Interviewer: The target is the sulfur transfer complex subunit TusB from Buchnera aphidicola: MLHILLHSPYKISIKSLLSLSSETDDLVCIQDGVILGIKNNIYFKKIHFFFKIIYFLEDDLYARGLYKFILKSDKIIDYNCFVKLTAKHKKSITW

The starting minibinder is: PSYLEKLTSSQRIVYEAMLNALEKAKENGVIEEAIERLQKHAEKLEGPLAEAIKALIEEIARA

Computed backbone of the complex, before any changes:
């Protein structure tokens, strides 16, 4: 299943996100959700263990002036990759 | 617009992310760069999503 984080991790129930996740699930952060991937974000270390791969949409990072603050190890994707990722999974859930 | 009605749920999420990125780019004074990036992505996409994005770009260019 694909999890799509639309909102800042500070504004959602992290407990609910983690309880619905499995090790085979991917997380893609878009819109305000890309804040999860900036250096020293307190929620990233907790969330990272619960997903197979966490992706960050490049255009949302750029639009918010966050691109330079992203962790070098984070998976940054473009819209084309995002479209492919949504097609890869049969089900998605938004946060 | 009729193209929006043809989008799948996944395609609609992508389209809304593009709108949000444009709004934030406008607020941060980088709207021209965001439009250029969106134009590049539209060239790689096909079907109703591609048409919806092209219509969006044309609408912004007229404003």

Designer: All structures and outcomes here are computed from models of the binder with its target, not measured.

Interviewer: What does Asn20→Ala do to the binder?

Designer: The prediction is essentially unchanged, so the starting design remains the parent, the design to beat. Asn20 lies against target Gln31 and hydrogen-bonds to target Arg64, while alanine only grazes target Ser16. The pose shifts and binder Lys24 reaches target Ile93, which may compensate.

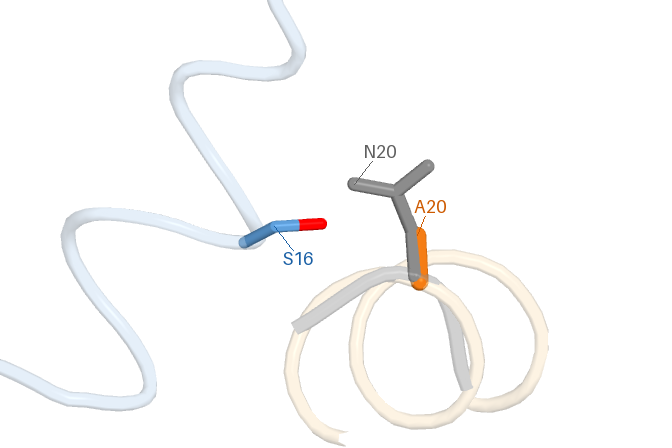
Asn20→Ala near target Ser16, with the old binder overlaid on the new pose, the old side chain gray, the new one orange and target residues blue. Each close-up shows one of several predicted models, with close polar atoms joined by dashes; the text goes by what most predictions agree on, which may be fewer bonds.

Interviewer: And Met18→Tyr/Ala21→Met?

Designer: That underperforms in silico. In the parent, Met18 rests on target Tyr79, and Ala21 skims target Asp59, Asp60, Ala63 and Tyr79. The variant has no reliable pose, so the contacts cannot tell us which replacement is responsible.

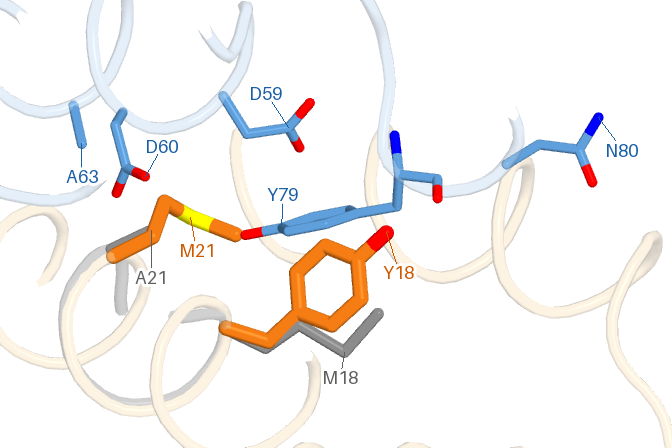
Met18→Tyr/Ala21→Met overlaid on the parent's pose, near target Asp59, Ala63 and Tyr79.

Interviewer: What about His41→Ala, in helix 3?

Designer: It comes out far ahead in the prediction and becomes the parent. Histidine hydrogen-bonds to target Asp59 and presses against Asp78 and Tyr79; alanine keeps only Tyr79. Binder Glu33 gains a hydrogen bond to target Tyr62, and binder Lys44 meets target Asn80. Removing the ring probably lets the helix settle better, outweighing the lost bond.

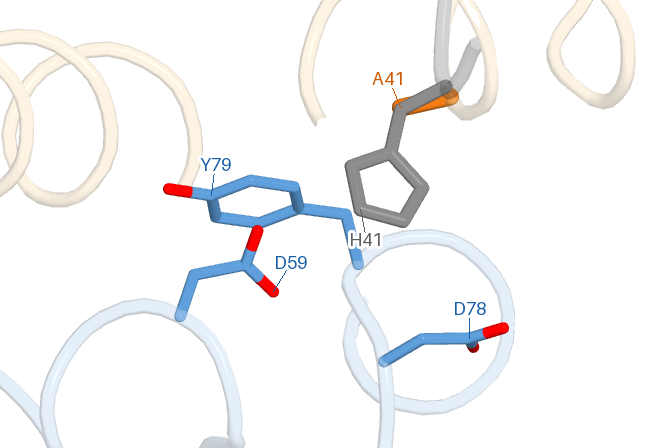
His41→Ala beside target Asp59, Asp78 and Tyr79.

Interviewer: How does Ala41→Leu/Lys44→Glu compare?

Designer: It falls far behind in the prediction. Leucine still touches target Tyr79, but Glu44 gives up lysine's salt bridge to target Asp78 and its contact with Asn80. Binder Leu45 also leaves target Val83, though binder Ile13 gains target Phe82. Both the charge reversal and the added bulk could contribute.

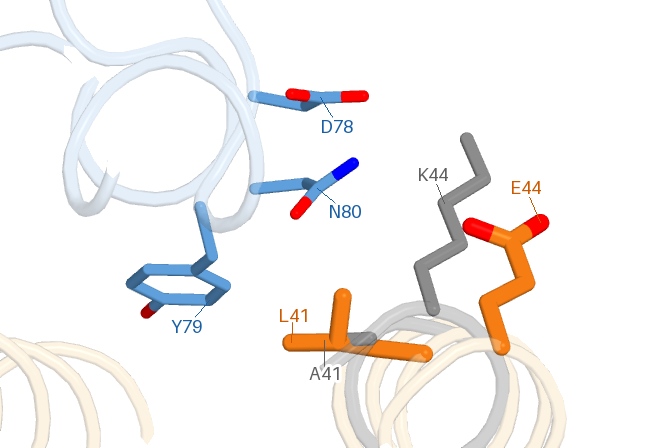
Ala41→Leu/Lys44→Glu with target Asp78, Tyr79 and Asn80.

Interviewer: Suppose the step is Asn20→Asp/Val30→Leu/Ala41→Gly.

Designer: It underperforms badly in silico. Asp20 forms a salt bridge with target Arg64 but sits near the like-charged target Asp60. Leu30 loosens valine's hold on target Tyr62, and Gly41 loses target Tyr79. Glycine may also weaken the helix, though the three effects cannot be separated.

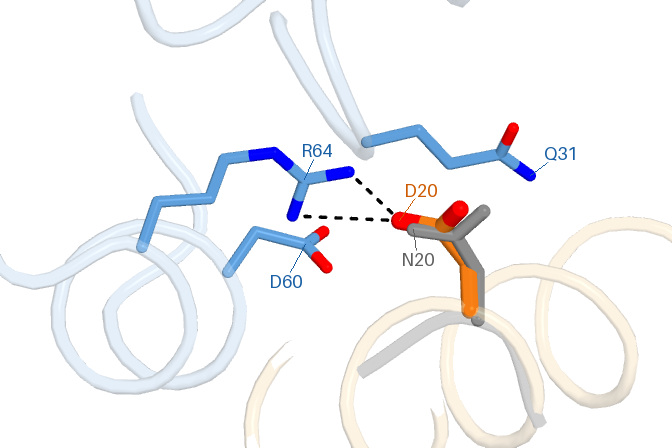
Asn20→Asp among target Gln31, Asp60 and Arg64.

Interviewer: And Pro1→Asn/Ala17→Ser/Ala21→Phe?

Designer: This outperforms the parent in silico and replaces it. Position 1 makes no lasting target contact either way. Both alanines, in helix 2, only brush the target. Ser17 now hydrogen-bonds to target Tyr79, including through backbone, while Phe21 lies against target Asp59 and Ala63. Together they plausibly fill underused space, despite lost contacts between binder Ser10 and target Thr86, and binder Glu33 and target Tyr62.

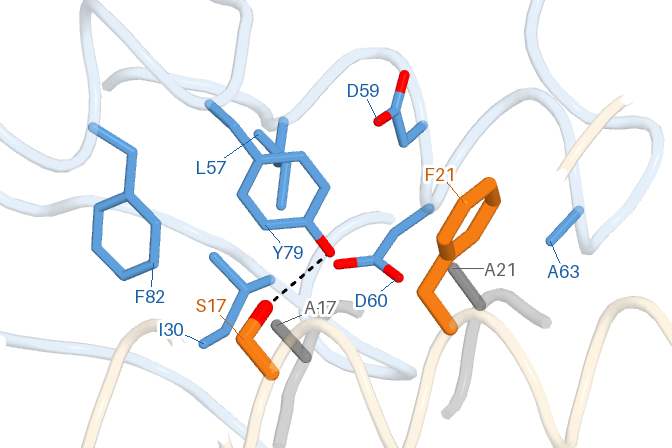
Ala17→Ser/Ala21→Phe facing target Asp59, Asp60, Ala63 and Tyr79.

Interviewer: Where does Ile13→Arg/Phe21→Asn/Lys24→Pro land?

Designer: Far behind in the prediction. Arg13 still touches target Ile4, and Asn21 hydrogen-bonds to target Asp60, Arg64 and Tyr79. However, Pro24 keeps only target Arg64, losing Ala63, and binder Ser17 and Leu38 both let go of target Tyr79. Proline may distort helix 2, and the new hydrogen bonds do not rescue the combination.

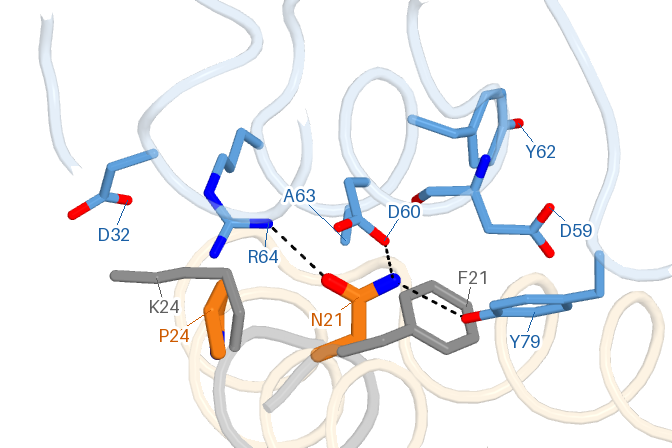
Phe21→Asn/Lys24→Pro near target Asp60, Ala63, Arg64 and Tyr79.

Interviewer: What happens with Met18→Leu/Val30→Gly/Leu45→Phe?

Designer: It underperforms by a wide margin in silico. The original side chains touch target Tyr79, Tyr62 and Val83, respectively. Disturbing three hydrophobic contacts at once may be too much, but the modelled placement is too uncertain to say.

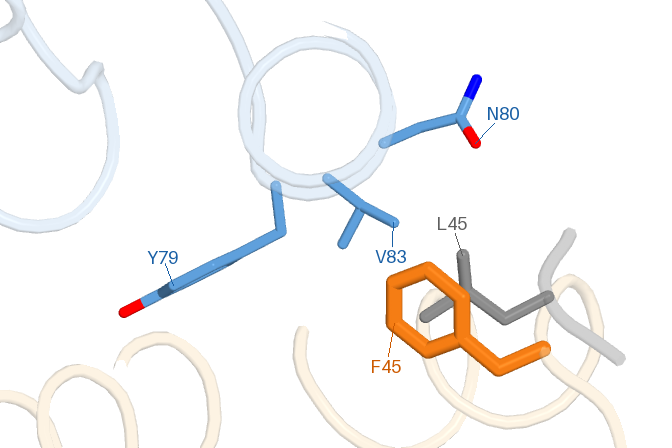
Leu45→Phe near target Tyr79, Asn80 and Val83.

Interviewer: And Ser17→Pro/Arg37→Lys/Leu38→Arg?

Designer: The prediction puts it far behind, without a dependable pose. In the parent, Ser17 and Leu38 engage target Tyr79, while Arg37 forms salt bridges with target Glu58 and Asp59. Lysine preserves that charge, but proline removes a hydroxyl and a backbone donor, and Arg38 adds charge at a hydrophobic contact. Either might disrupt the fit.

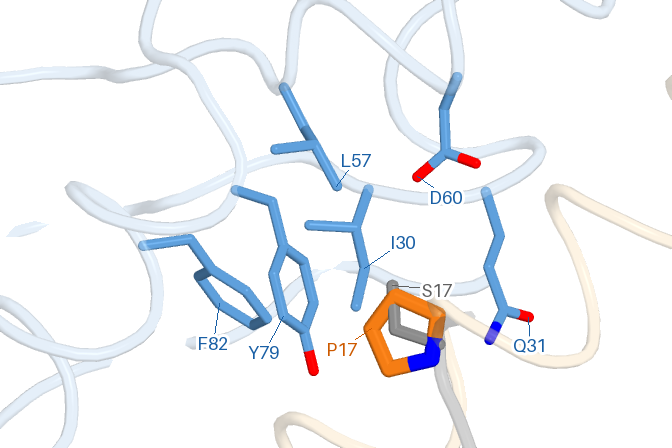
Ser17→Pro near target Ile30, Asp60, Tyr79 and Phe82.

Interviewer: What about Lys24→Asn alone?

Designer: It comes out far behind in the prediction. Lysine lies along target Ala63 and Arg64, which asparagine hardly reaches. Binder Ser10 and Glu33 recover their earlier contacts, to no avail. A short, neutral side chain seems to offer too little here.

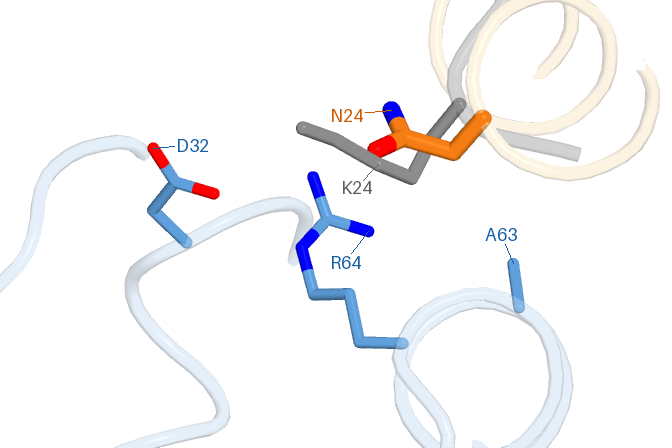
Lys24→Asn with target Asp32, Ala63 and Arg64.

Interviewer: How does Ala41→Lys/Leu45→Met fare?

Designer: It heavily underperforms in silico, and no convincing pose emerges. The parent's Ala41 now only grazes target Tyr79, while Leu45 rests on target Val83. Lysine may be too large, consistent with the histidine and leucine variants at 41, though Met45 could share the responsibility.

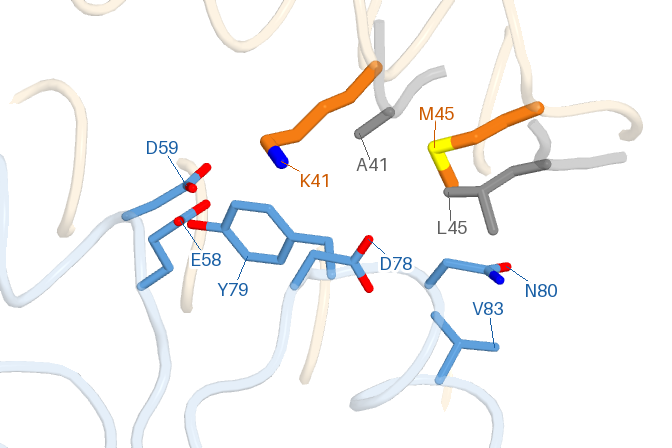
Ala41→Lys/Leu45→Met near target Asp78, Tyr79 and Val83.

Interviewer: And Met18→Leu/Lys24→Arg/Val30→Gly?

Designer: That trails the parent by a long way in the prediction. Leu18 retains target Tyr79, but Arg24 brings its positive charge close to target Arg64, and Gly30 loses target Tyr62. Binder Ser17's bonds to target Tyr79 also disappear. Repulsion and lost packing are both plausible causes.

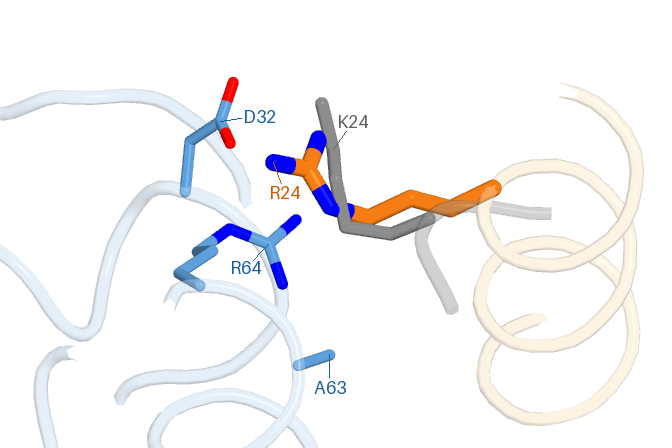
Lys24→Arg beside target Asp32, Ala63 and Arg64.

Interviewer: What does Phe21→Gly do?

Designer: It underperforms in silico. The ring's packing against target Asp59 and Ala63 gives way to faint contact with Asp60 and Ala63. Binder Ser17 loses its bonds to target Tyr79, and binder Val30 leaves target Tyr62. Phenylalanine thus appears to support neighboring contacts, although glycine's flexibility may also matter.

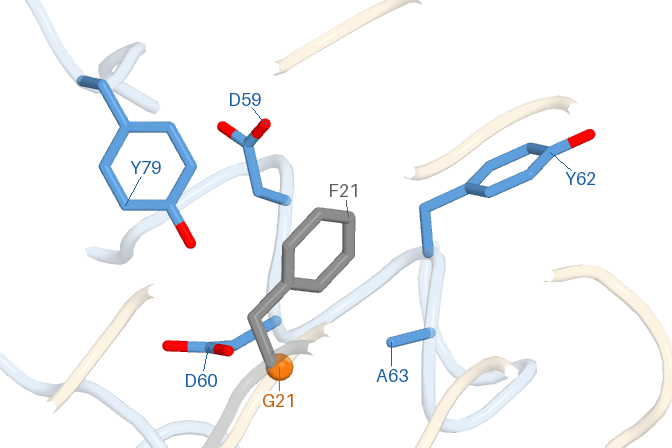
Phe21→Gly near target Asp59, Asp60, Ala63 and Tyr79.

Interviewer: Consider Glu16→Lys/Met18→Tyr/Arg37→Met.

Designer: It ends up far behind in the prediction, with its placement unresolved. The parent's Glu16 only brushes target Gln31, but Met18 touches target Tyr79, and methionine at 37 cannot reproduce arginine's salt bridges to target Glu58 and Asp59. Both Tyr18 variants lack a reliable pose, though neither isolates that replacement.

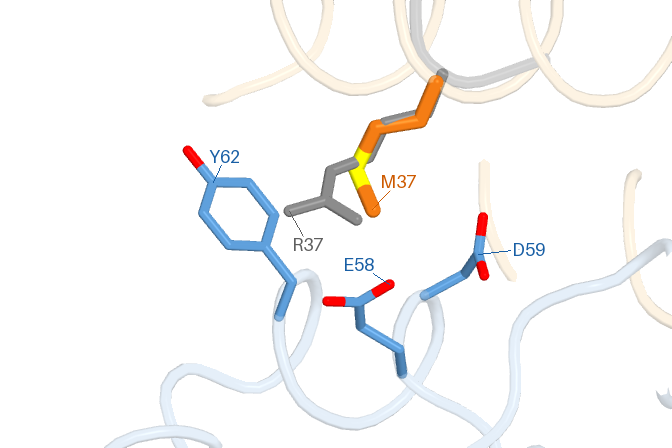
Arg37→Met with target Glu58, Asp59 and Tyr62.

Interviewer: And Ile13→Thr/Val14→Leu/Leu49→Ile?

Designer: In silico, it underperforms substantially. Thr13 scarcely touches target Ile4, where isoleucine packs. Leu14 trades target Val83 for Tyr79 while keeping Phe82, and Ile49 loses a faint contact with target Val83. Binder Ser17's bonds to target Tyr79 vanish too. This hydrophobic patch seems sensitive to side-chain shape.

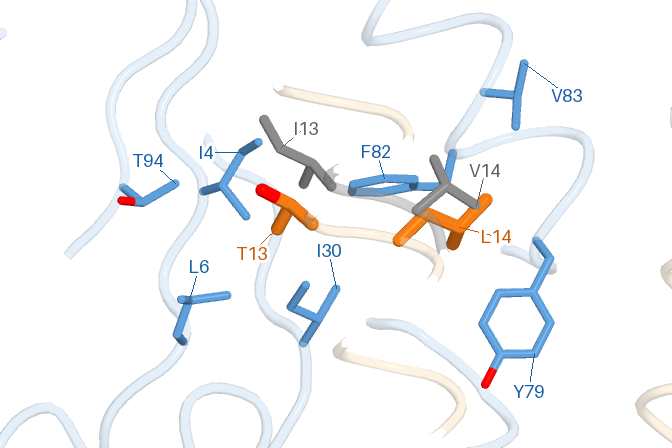
Ile13→Thr/Val14→Leu near target Ile4, Tyr79, Phe82 and Val83.

Interviewer: What about Leu38→Glu?

Designer: It comes out behind in the prediction. Leucine rests on target Tyr79, whereas glutamate sits close to target Asp59, probably exchanging hydrophobic packing for repulsion. Binder Val14 shifts from target Val83 toward Thr86 and Tyr79, and binder Ser17 loses its bonds to that tyrosine.

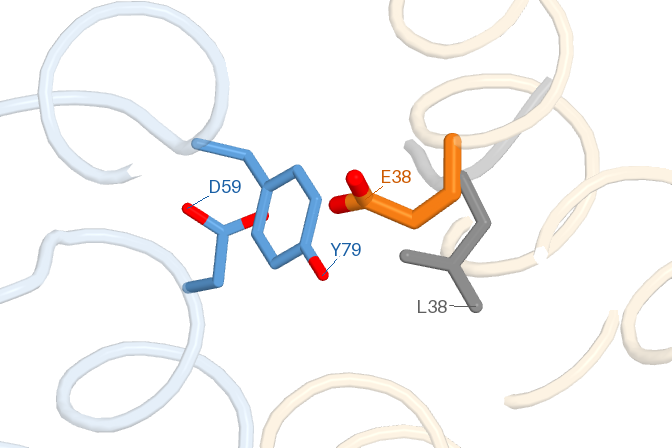
Leu38→Glu with target Asp59 and Tyr79.

Interviewer: And Ser10→Asn/Lys24→Glu?

Designer: The pair outperforms the parent in silico and is carried forward. Where serine just grazes target Thr86, Asn10 packs against it and hydrogen-bonds to target Ser92 and the backbones of Thr86 and His89. Glu24 replaces lysine's packing with a salt bridge to target Arg64, despite the nearby target Asp60. Binder Ala41 gains a backbone hydrogen bond to target Asn80, while binder Asn20 loses its bond to target Arg64, and binder Phe21 and Asn28 leave target Ala63. The new polar contacts presumably outweigh those losses, but neither replacement appears alone.

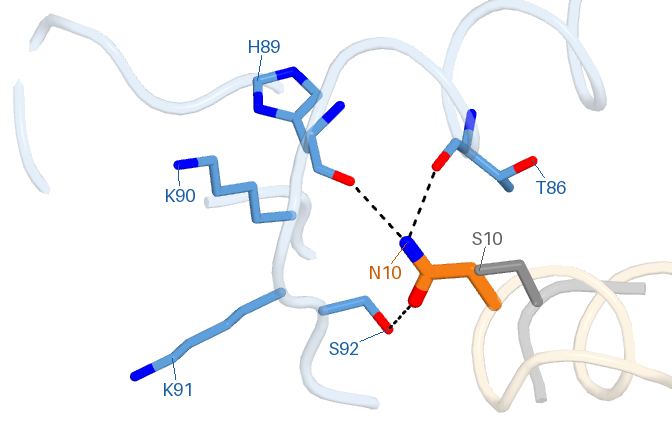
Ser10→Asn near target Thr86, His89 and Ser92.

Interviewer: Which design is best overall?

Designer: That one, carrying Pro1→Asn/Ser10→Asn/Ala17→Ser/Ala21→Phe/Lys24→Glu/His41→Ala. It comes out far ahead of the start in the prediction, with a confidently modelled interface. Its sequence is: NSYLEKLTSNQRIVYESMLNFLEEAKENGVIEEAIERLQKAAEKLEGPLAEAIKALIEEIARA

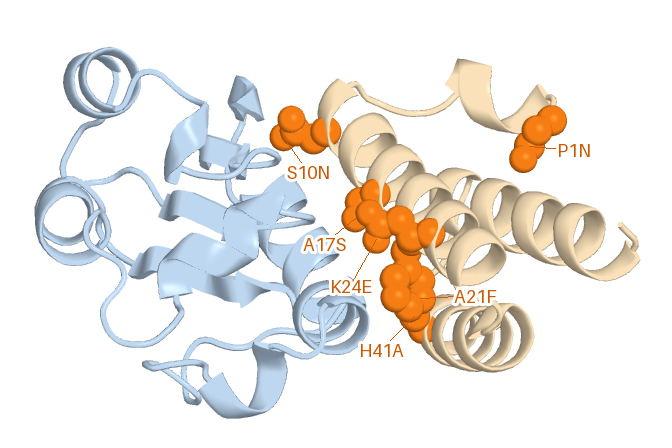
The final complex, with the target pale blue, the binder pale orange and side chains that differ from the start as orange spheres.

Interviewer: So what does this target want from a binder?

Designer: The predictions favor hydrophobic packing around target Tyr79, Phe82, Val83 and Ile4, supplied by binder Ile13, Val14, Met18, Leu38, Leu45 and Leu49. They favor a small alanine at binder position 41, a serine at 17 bonding to target Tyr79, and a bulky phenylalanine at 21 against target Asp59. Around that core, the best design pairs binder Asn10 with target Thr86, His89 and Ser92, binder Glu24 with target Arg64, and binder Arg37 with target Asp59, while binder Lys44 lies against target Asn80.

The clearest things to avoid on the binder, from single replacements, are histidine at 41, asparagine at 24, glycine at 21 and glutamate at 38. Combined replacements also argue, less firmly, against proline or glycine in the contacting helices, other large residues at 41 and reshaping the hydrophobic contacts.